# Mutating a minibinder against the Frizzled-2 FZ domain

The surface this binder covered on the FZ domain of Caenorhabditis elegans Frizzled-2 was built around a helix carrying aromatic, aliphatic and polar side chains. A proline-containing loop lay on one side of it and an aromatic patch on the other.

Target sequence: GKRQKCEQITIPLCKGIGYNMTSFPNSYGHEKQEEAGLEVHQFYPLVEVGCFQHLKFFLCTMYTPICQENYDKPILPCMELCVEARSKCSPIMAKYGFRWPETLSCEALPKMSDQMSTGNICAAP

Starting binder, 64 residues: DERKKRVFKRVEEAASEKISDEKLRKLFMSIFSKFYDKFSSDYSEEELVLHGKAMLNQFIKMLQ

Folding the sequences together gives this model.
């Protein structure tokens, strides 16, 4: 088959966020969107609180990465977006006794500043 | 809503088995309630309970 098998986003949290196509398995090893949904929806209260304007976009690009048929791999959020999300939202998580989860670690994400030199595209709102 | 009552009963029973602290159980149930209020029309009763149990396990993992 083709190297890109894009599918429409079905996870309710991630509908209407500026892209509608994703691919699986994702970086967490979820085989189906339903599995990713079970994990990502736990963050809905944090999205609702409004600590970071683009938190929903960040979470969705982690769990339902952007799929473009003309690009050979899923598009993940840029490291800079993750760092901003962590900076703005981890203080309120800490107030409730929660640490920033390892599943949302920023260190493995592509840098926006490296896109031109590496050709690796990453997502920014 | 009888569907909401059944779902919440099942999720609260699971939370009581895993969280002994009353304040933490109430916090978890409020988190699940916000999820339910937003997404209940997108899922079946069984899927909502599955989400509640998954959220419970993740809630426990994220506590410091």
């Amino acid at each position: 088959g083709k190297r890109q098998k894009c599918e429409q986003i079905t996870i309710p949290l991630c509908k209407g966020i500026g892209y509608n196509m994703t691919s699986f398995p994702n970086s967490y090893g979820h085989e189906k969107q339903e599995e990713a949904g079970l994990e990502v929806h736990q963050f809905y209260p944090l999205v609702e609180v409004g600590c970071f304007q683009h938190l929903k976009f960040f979470l969705c690009t982690m769990y339902t990465p952007i799929c473009q048929e003309n690009y050979d791999k899923p598009i993940l959020p840029c490291m800079e977006l993750c760092v901003e999300a962590r900076s703005k939202c981890s203080p309120i998580m800490a107030k409730y006794g929660f640490r920033w989860p390892e599943t949302l670690s920023c260190e493995a994400l592509p840098k926006m500043s490296d896109q031109m030199s590496t050709g690796n595209i990453c997502a920014a709102p | 809503d009888e569907r909401k009552k059944r779902v919440f009963k099942r999720v609260e029973e699971a939370a009581s088995e895993k969280i002994s602290d009353e304040k933490l159980r109430k916090l978890f149930m409020s988190i699940f309630s916000k999820f339910y209020d937003k997404f209940s029309s997108d899922y079946s009763e069984e899927e909502l309970v599955l989400h509640g149990k998954a959220m419970l396990n993740q809630f426990i993992k994220m506590l410091q």

Every structure and every effect on binding described here was computed, and none was measured.

The binder's second and third helices lay against the target helix from L38 to E48 and reached target P12 and L13, while its tail ran along target G97 to R99. Each step mutated the best design so far, and mutations always refer to the binder.

## Step 1: Y43->F, H51->L, A54->L

Taken together, Y43->F, H51->L and A54->L appeared to favor predicted binding, and all were kept. Loop residue 43 and helix 3 residue 51 both let go of target H41, giving up a hydrogen bond, but stayed against target P12 and L38, respectively. The larger L54 reached target Q42 as well as L38. Extra nonpolar packing may have outweighed the lost bond.

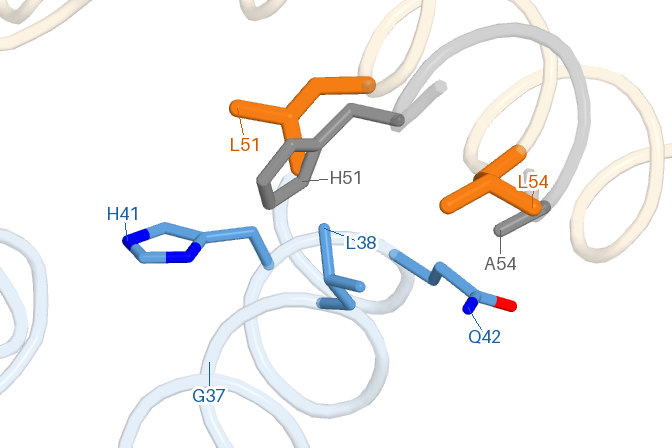
H51->L and A54->L near target L38, H41 and Q42, with old side chains gray, new ones orange and target residues blue. The close-ups each come from a single predicted structure, whose polar contacts are dashed; the text follows the consensus of the predictions, so the two can differ.

## Step 2: K34->R, K38->I, L63->T

Predicted binding after K34->R, K38->I and L63->T was sharply reduced, and the set was dropped. On helix 2, R34 kept the salt bridge to target E48 and I38 still met target Y44. In the tail, T63 remained on target F98. These largely preserved contacts did not explain the loss.

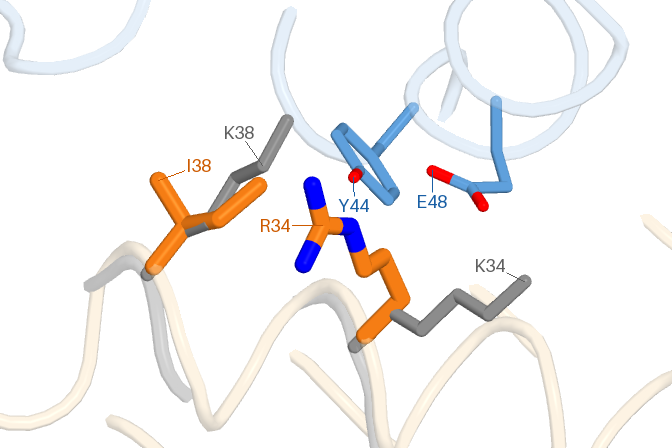
K34->R and K38->I beside target Y44 and E48.

## Step 3: Q58->M

The Q58->M variant was predicted to bind worse and was discarded. Methionine lay against target Q42 and F43 just as glutamine had, but its helix 3 neighbors shifted: M55 left target P45 and M62 left target F43. The polar amide may have suited this partly polar spot better.

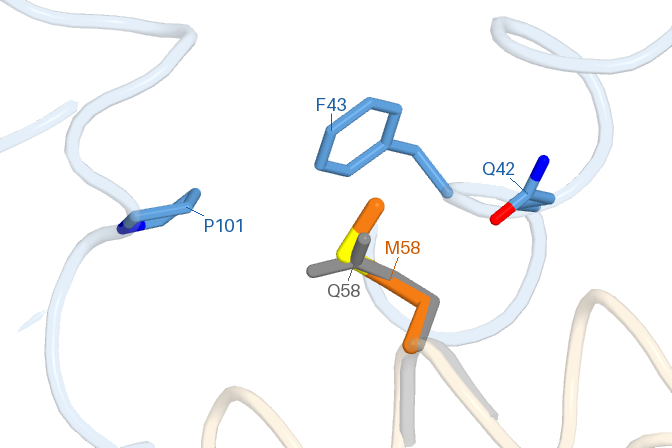
Q58->M with target Q42, F43 and P101.

## Step 4: I31->R, Q58->N, M62->Q

The combination of I31->R, Q58->N and M62->Q greatly decreased modelled affinity and was rejected. The binder could no longer be placed reliably, so its new contacts were unknown. One possible cause was the charge introduced on helix 2, where I31 had covered target Y44 and P45.

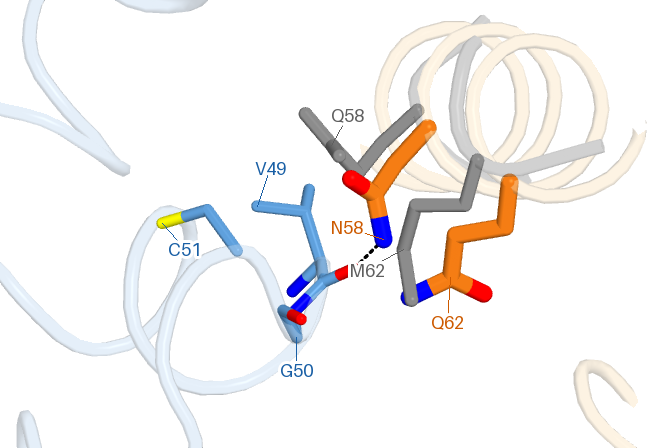
Q58->N and M62->Q near target V49, G50 and C51, with the old binder overlaid on the new pose.

## Step 5: F39->Y, L54->A, L63->R

For predicted binding, F39->Y, L54->A and L63->R were together strongly detrimental, and none was kept. Y39 on helix 2 preserved the packing on target P12, L13 and Y44, and R63 added a hydrogen bond to the backbone of target Y96. A54 fell short of target L38, making the lost bulk a plausible culprit.

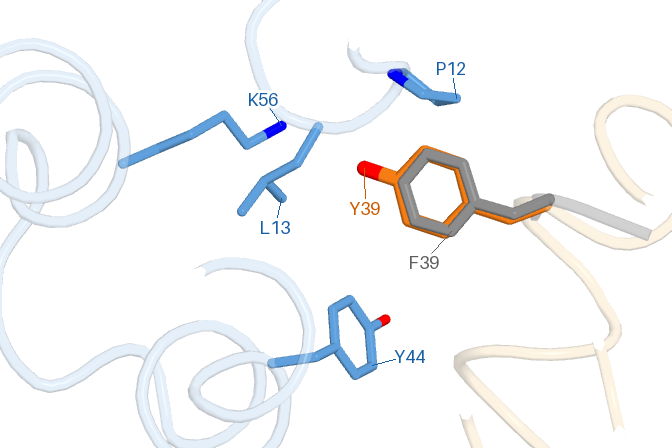
F39->Y among target P12, L13, Y44 and K56.

## Step 6: L54->A, Q58->M

As a pair, L54->A and Q58->M appeared to disfavor computed binding heavily and were dropped. A54 again lost target L38, while M58 stayed on target Q42 and F43. Because Q58->M alone had cost less, the comparison suggested that leucine's reach at position 54 mattered.

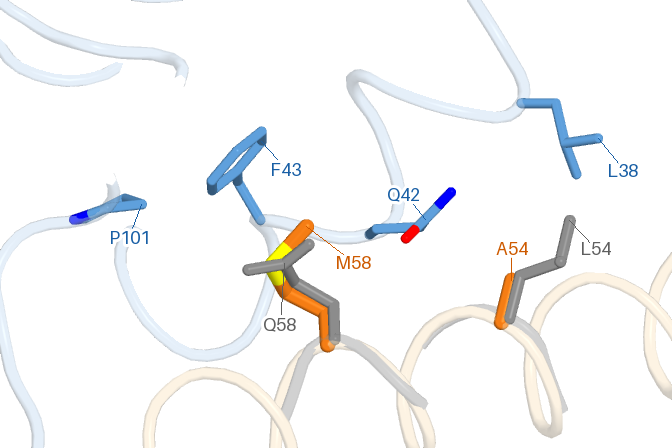
L54->A and Q58->M facing target L38, Q42 and F43.

## Step 7: F35->Y, K38->W, F43->L

After F35->Y, K38->W and F43->L, predicted binding fell steeply, and the variant was set aside. The old side chains had covered target H41, Y44 and P12, but no dependable arrangement emerged for the new ones. Enlarging two residues a helical turn apart may have crowded target Y44.

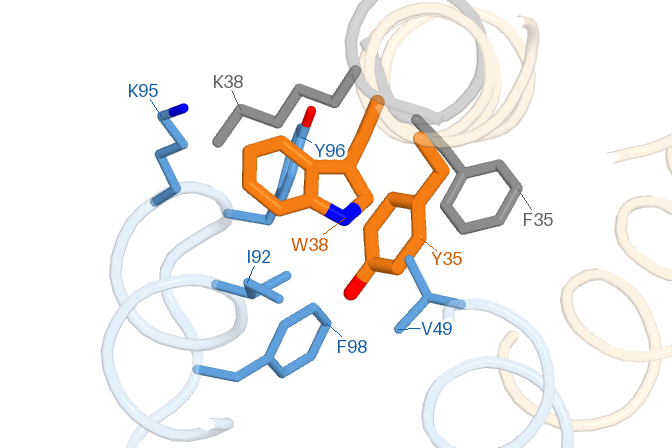
F35->Y and K38->W near target V49, Y96 and F98, with the old binder superimposed on the new pose.

## Step 8: I31->Y, M55->Y, M62->W

The variant with I31->Y, M55->Y and M62->W was expected to bind far worse and was not kept. The original aliphatic side chains had fitted along target Q42 to P45. Bulky, rigid rings may not have fitted the same space, although the resulting pose was too uncertain to tell.

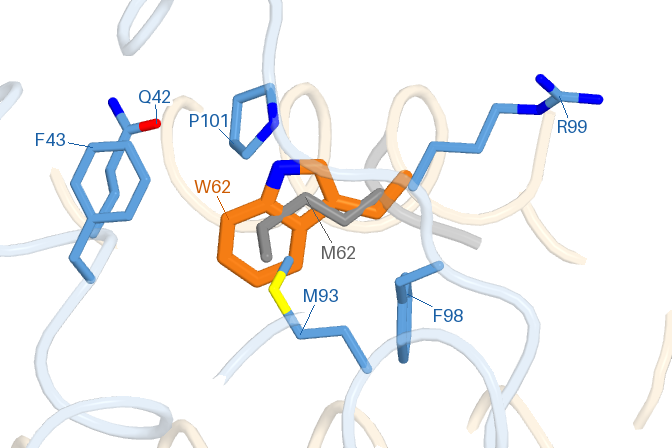
M62->W with target F43, M93, F98 and P101.

## Step 9: F59->V, M62->L

Making F59->V and M62->L left predicted affinity about the same, so the best design so far stood. The smaller V59 on helix 3 lost target P45 but held F98. L62 traded target F43 for F98 and P101 and kept its backbone hydrogen bond with target R99. Gains and losses may have cancelled.

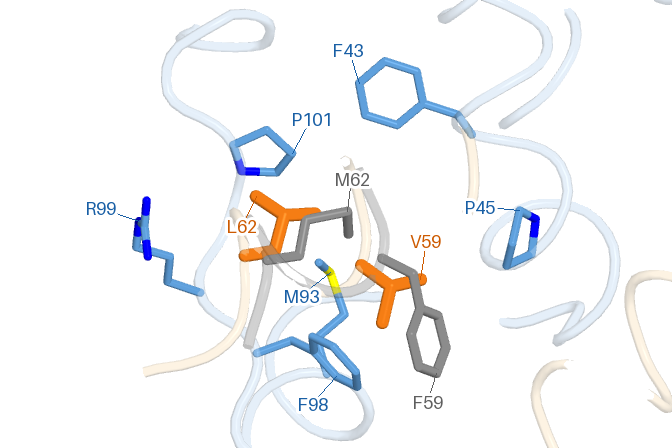
F59->V and M62->L near target P45, F98, R99 and P101.

## Step 10: K34->R, F39->Y, L51->R

For modelled binding, K34->R, F39->Y and L51->R were jointly beneficial and were carried forward. R34 maintained the salt bridge to target E48, Y39 added target H41 to its contacts, and R51 only grazed target L38. The tyrosine's wider coverage may have helped. Both K34->R and F39->Y had appeared in losing sets, which showed how little a group's result can say about each member.

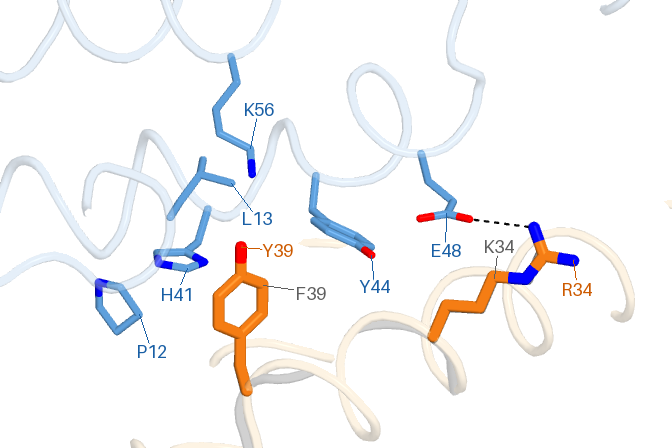
K34->R and F39->Y with target P12, H41, Y44 and E48.

## Step 11: L24->F, F35->H, F43->T

Taken as a set, L24->F, F35->H and F43->T strongly disfavored predicted binding and were rejected. L24 had merely brushed target F98, whereas F35 had rested on target H41 and Y44, and binder F43 on target P12. Making those two positions more polar may have undermined the packing, but there was no trustworthy pose to inspect.

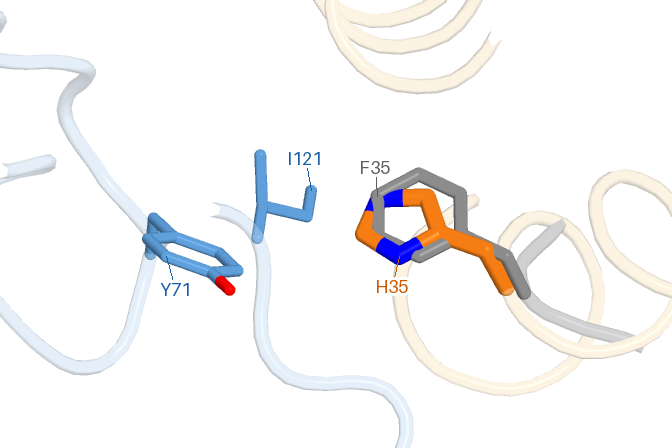
F35->H near target Y71 and I121, with the old binder laid over the new pose.

## Step 12: F35->M, Q58->V, Q64->W

Computed binding after F35->M, Q58->V and Q64->W was much reduced, and these too were dropped. The binder found no convincing placement. Losing the ring against target H41 and Y44 could have contributed, as could putting valine, a poor helix former, opposite target Q42, or adding bulk near target R99.

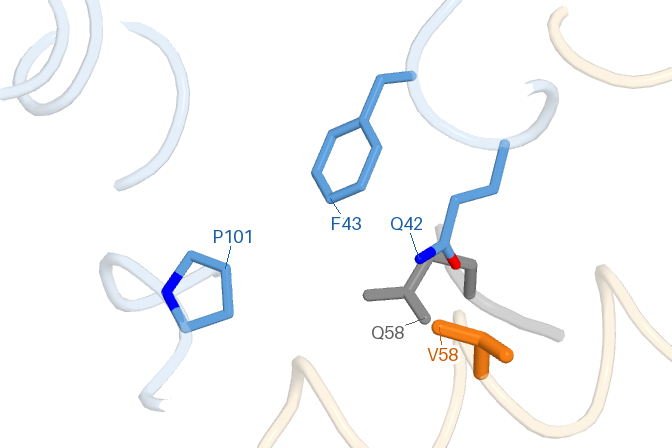
Q58->V beside target Q42, F43 and P101.

## Step 13: I31->F, R34->K

The variant with I31->F and R34->K was predicted to bind about equally well and was not adopted. F31 gave up target Y44, kept P45 and reached E48 and V49, so a nonpolar ring seemed tolerable here. Lysine paired with target E48 as arginine had.

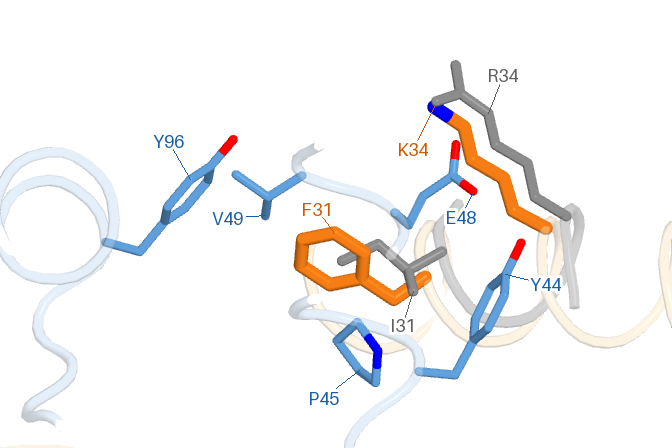
I31->F and R34->K against target Y44, P45, E48 and V49.

## Step 14: M55->S

By itself, M55->S greatly decreased the binder's predicted affinity, so methionine stayed. M55 had extended from helix 3 onto target Y44 and P45, and with serine the complex could not be modelled confidently. A short, polar side chain presumably could not replace that central hydrophobic contact.

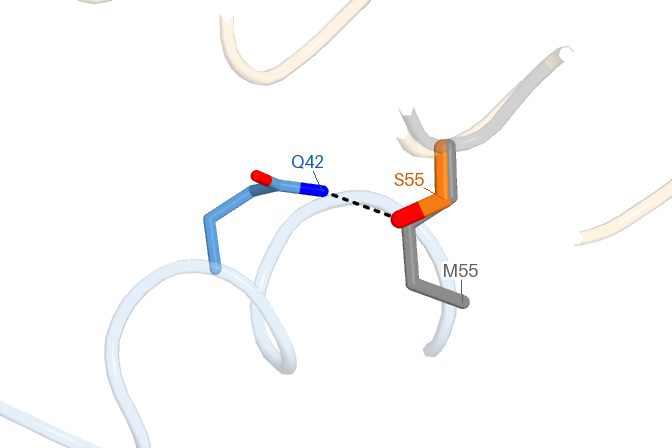
M55->S near target Q42, with the old binder overlaid on the new pose.

## Step 15: S33->E, R34->K, L63->R

For predicted binding, S33->E, R34->K and L63->R were roughly neutral together and were not retained. Position 33 had no lasting target contact either way, and K34 kept the bridge to target E48. R63 still lay on target F98, probably through its aliphatic stem, and hydrogen-bonded to the backbone of target Y96 without evident benefit.

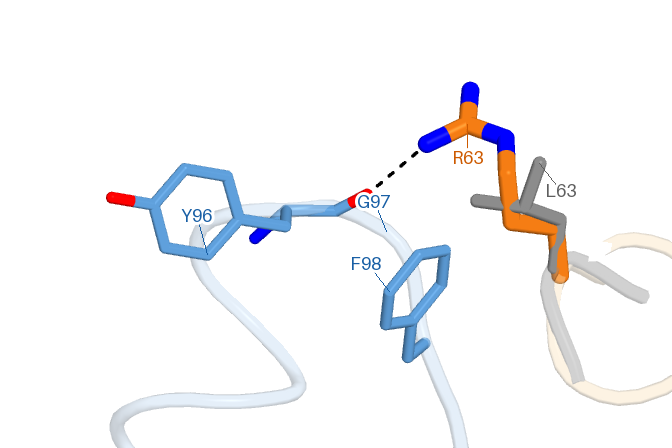
L63->R alongside target Y96, G97 and F98.

## Step 16: S33->D

Taken on its own, S33->D appeared to favor predicted binding slightly and was kept. Neither side chain at this helix 2 position touched the target consistently, so the contacts offered no explanation.

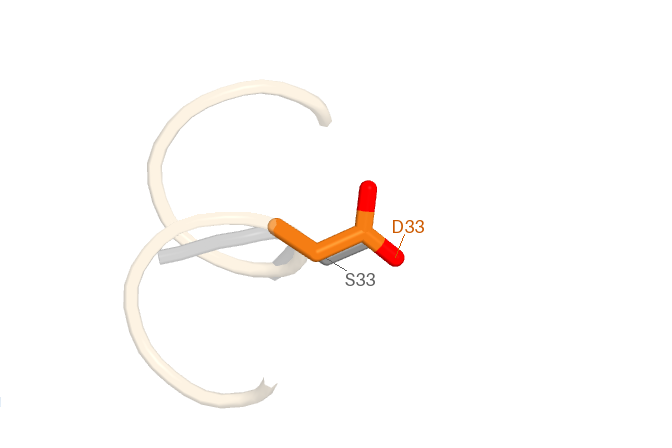
S33->D, with no target residue near enough to draw.

## Step 17: K23->E, L27->M

Modelled binding after K23->E and L27->M was slightly improved, and both were carried forward. Position 23, early in helix 2, made no steady target contact before or after. L27 had also lacked one in the preceding design, whereas M27 settled against target Y96. Methionine's longer, flexible chain may have reached the ring more easily.

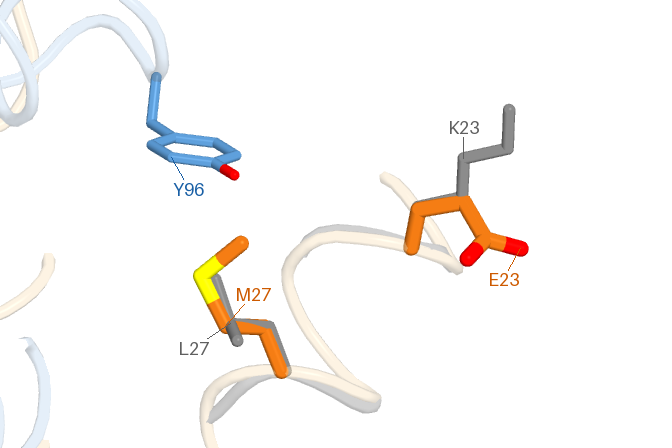
K23->E and L27->M with target Y96.

## Step 18: R3->M, D33->E, Y39->F

The variant carrying R3->M, D33->E and Y39->F was predicted to bind worse and was discarded. Position 3, on helix 1, and position 33 stayed off the interface. F39 touched the same target residues as the tyrosine, although binder I31 lost target Y44. The contacts did not single out a cause.

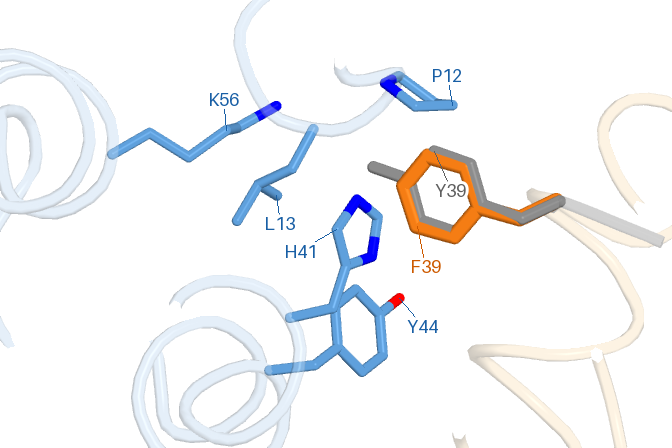
Y39->F among target P12, L13, H41 and Y44.

## Step 19: R3->M, I19->L, K38->E

Together, R3->M, I19->L and K38->E slightly increased computed affinity and were kept. Neither position 3 nor loop position 19 engaged the target. K38 had sat near the like charge of target K56, and glutamate removed that pairing and hydrogen-bonded to target Y44. Its own closeness to target E48 may have limited the gain. Binder R34 and R51 also gained hydrogen bonds, to target Y44 and G37 respectively.

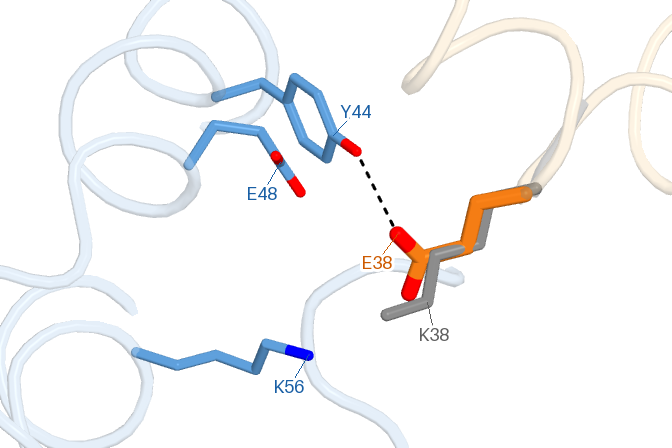
K38->E near target Y44, E48 and K56.

## The resulting design and what the target wants

Step 19 gave the best design overall, predicted to bind far better than the start and with a confidently modelled interface. It carried R3->M, I19->L, K23->E, L27->M, S33->D, K34->R, K38->E, F39->Y, Y43->F, H51->R and A54->L.

Final sequence: DEMKKRVFKRVEEAASEKLSDEELRKMFMSIFDRFYDEYSSDFSEEELVLRGKLMLNQFIKMLQ

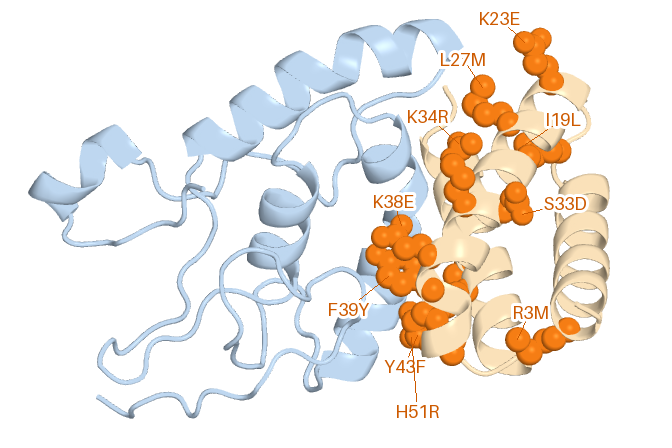
The whole final complex, with the target pale blue, the binder pale orange and side chains that differ from the start as orange spheres.

The predictions favored a hydrophobic face over the target's central helix. The clearest evidence was for binder M55 on target Y44 and P45, followed by binder L54 on target L38. The favored designs also had a nonpolar residue at 31 and aromatics at 35, 39 and 43 covering target P12, H41 and Y44, although those positions were only changed in groups.

Around that core, the predictions favored glutamine over methionine at 58 and accepted either lysine or arginine at 34 opposite target E48. More tentatively, they leaned toward glutamate at 38 and methionine at 27. The binder's C-terminal end, packed on target F98 and hydrogen-bonded to the neighboring backbone, tolerated V59 with L62, or R63.

The changes to avoid, by these predictions, were shrinking position 54 or 55, replacing F35 along with other interface residues, and introducing several bulky rings at once.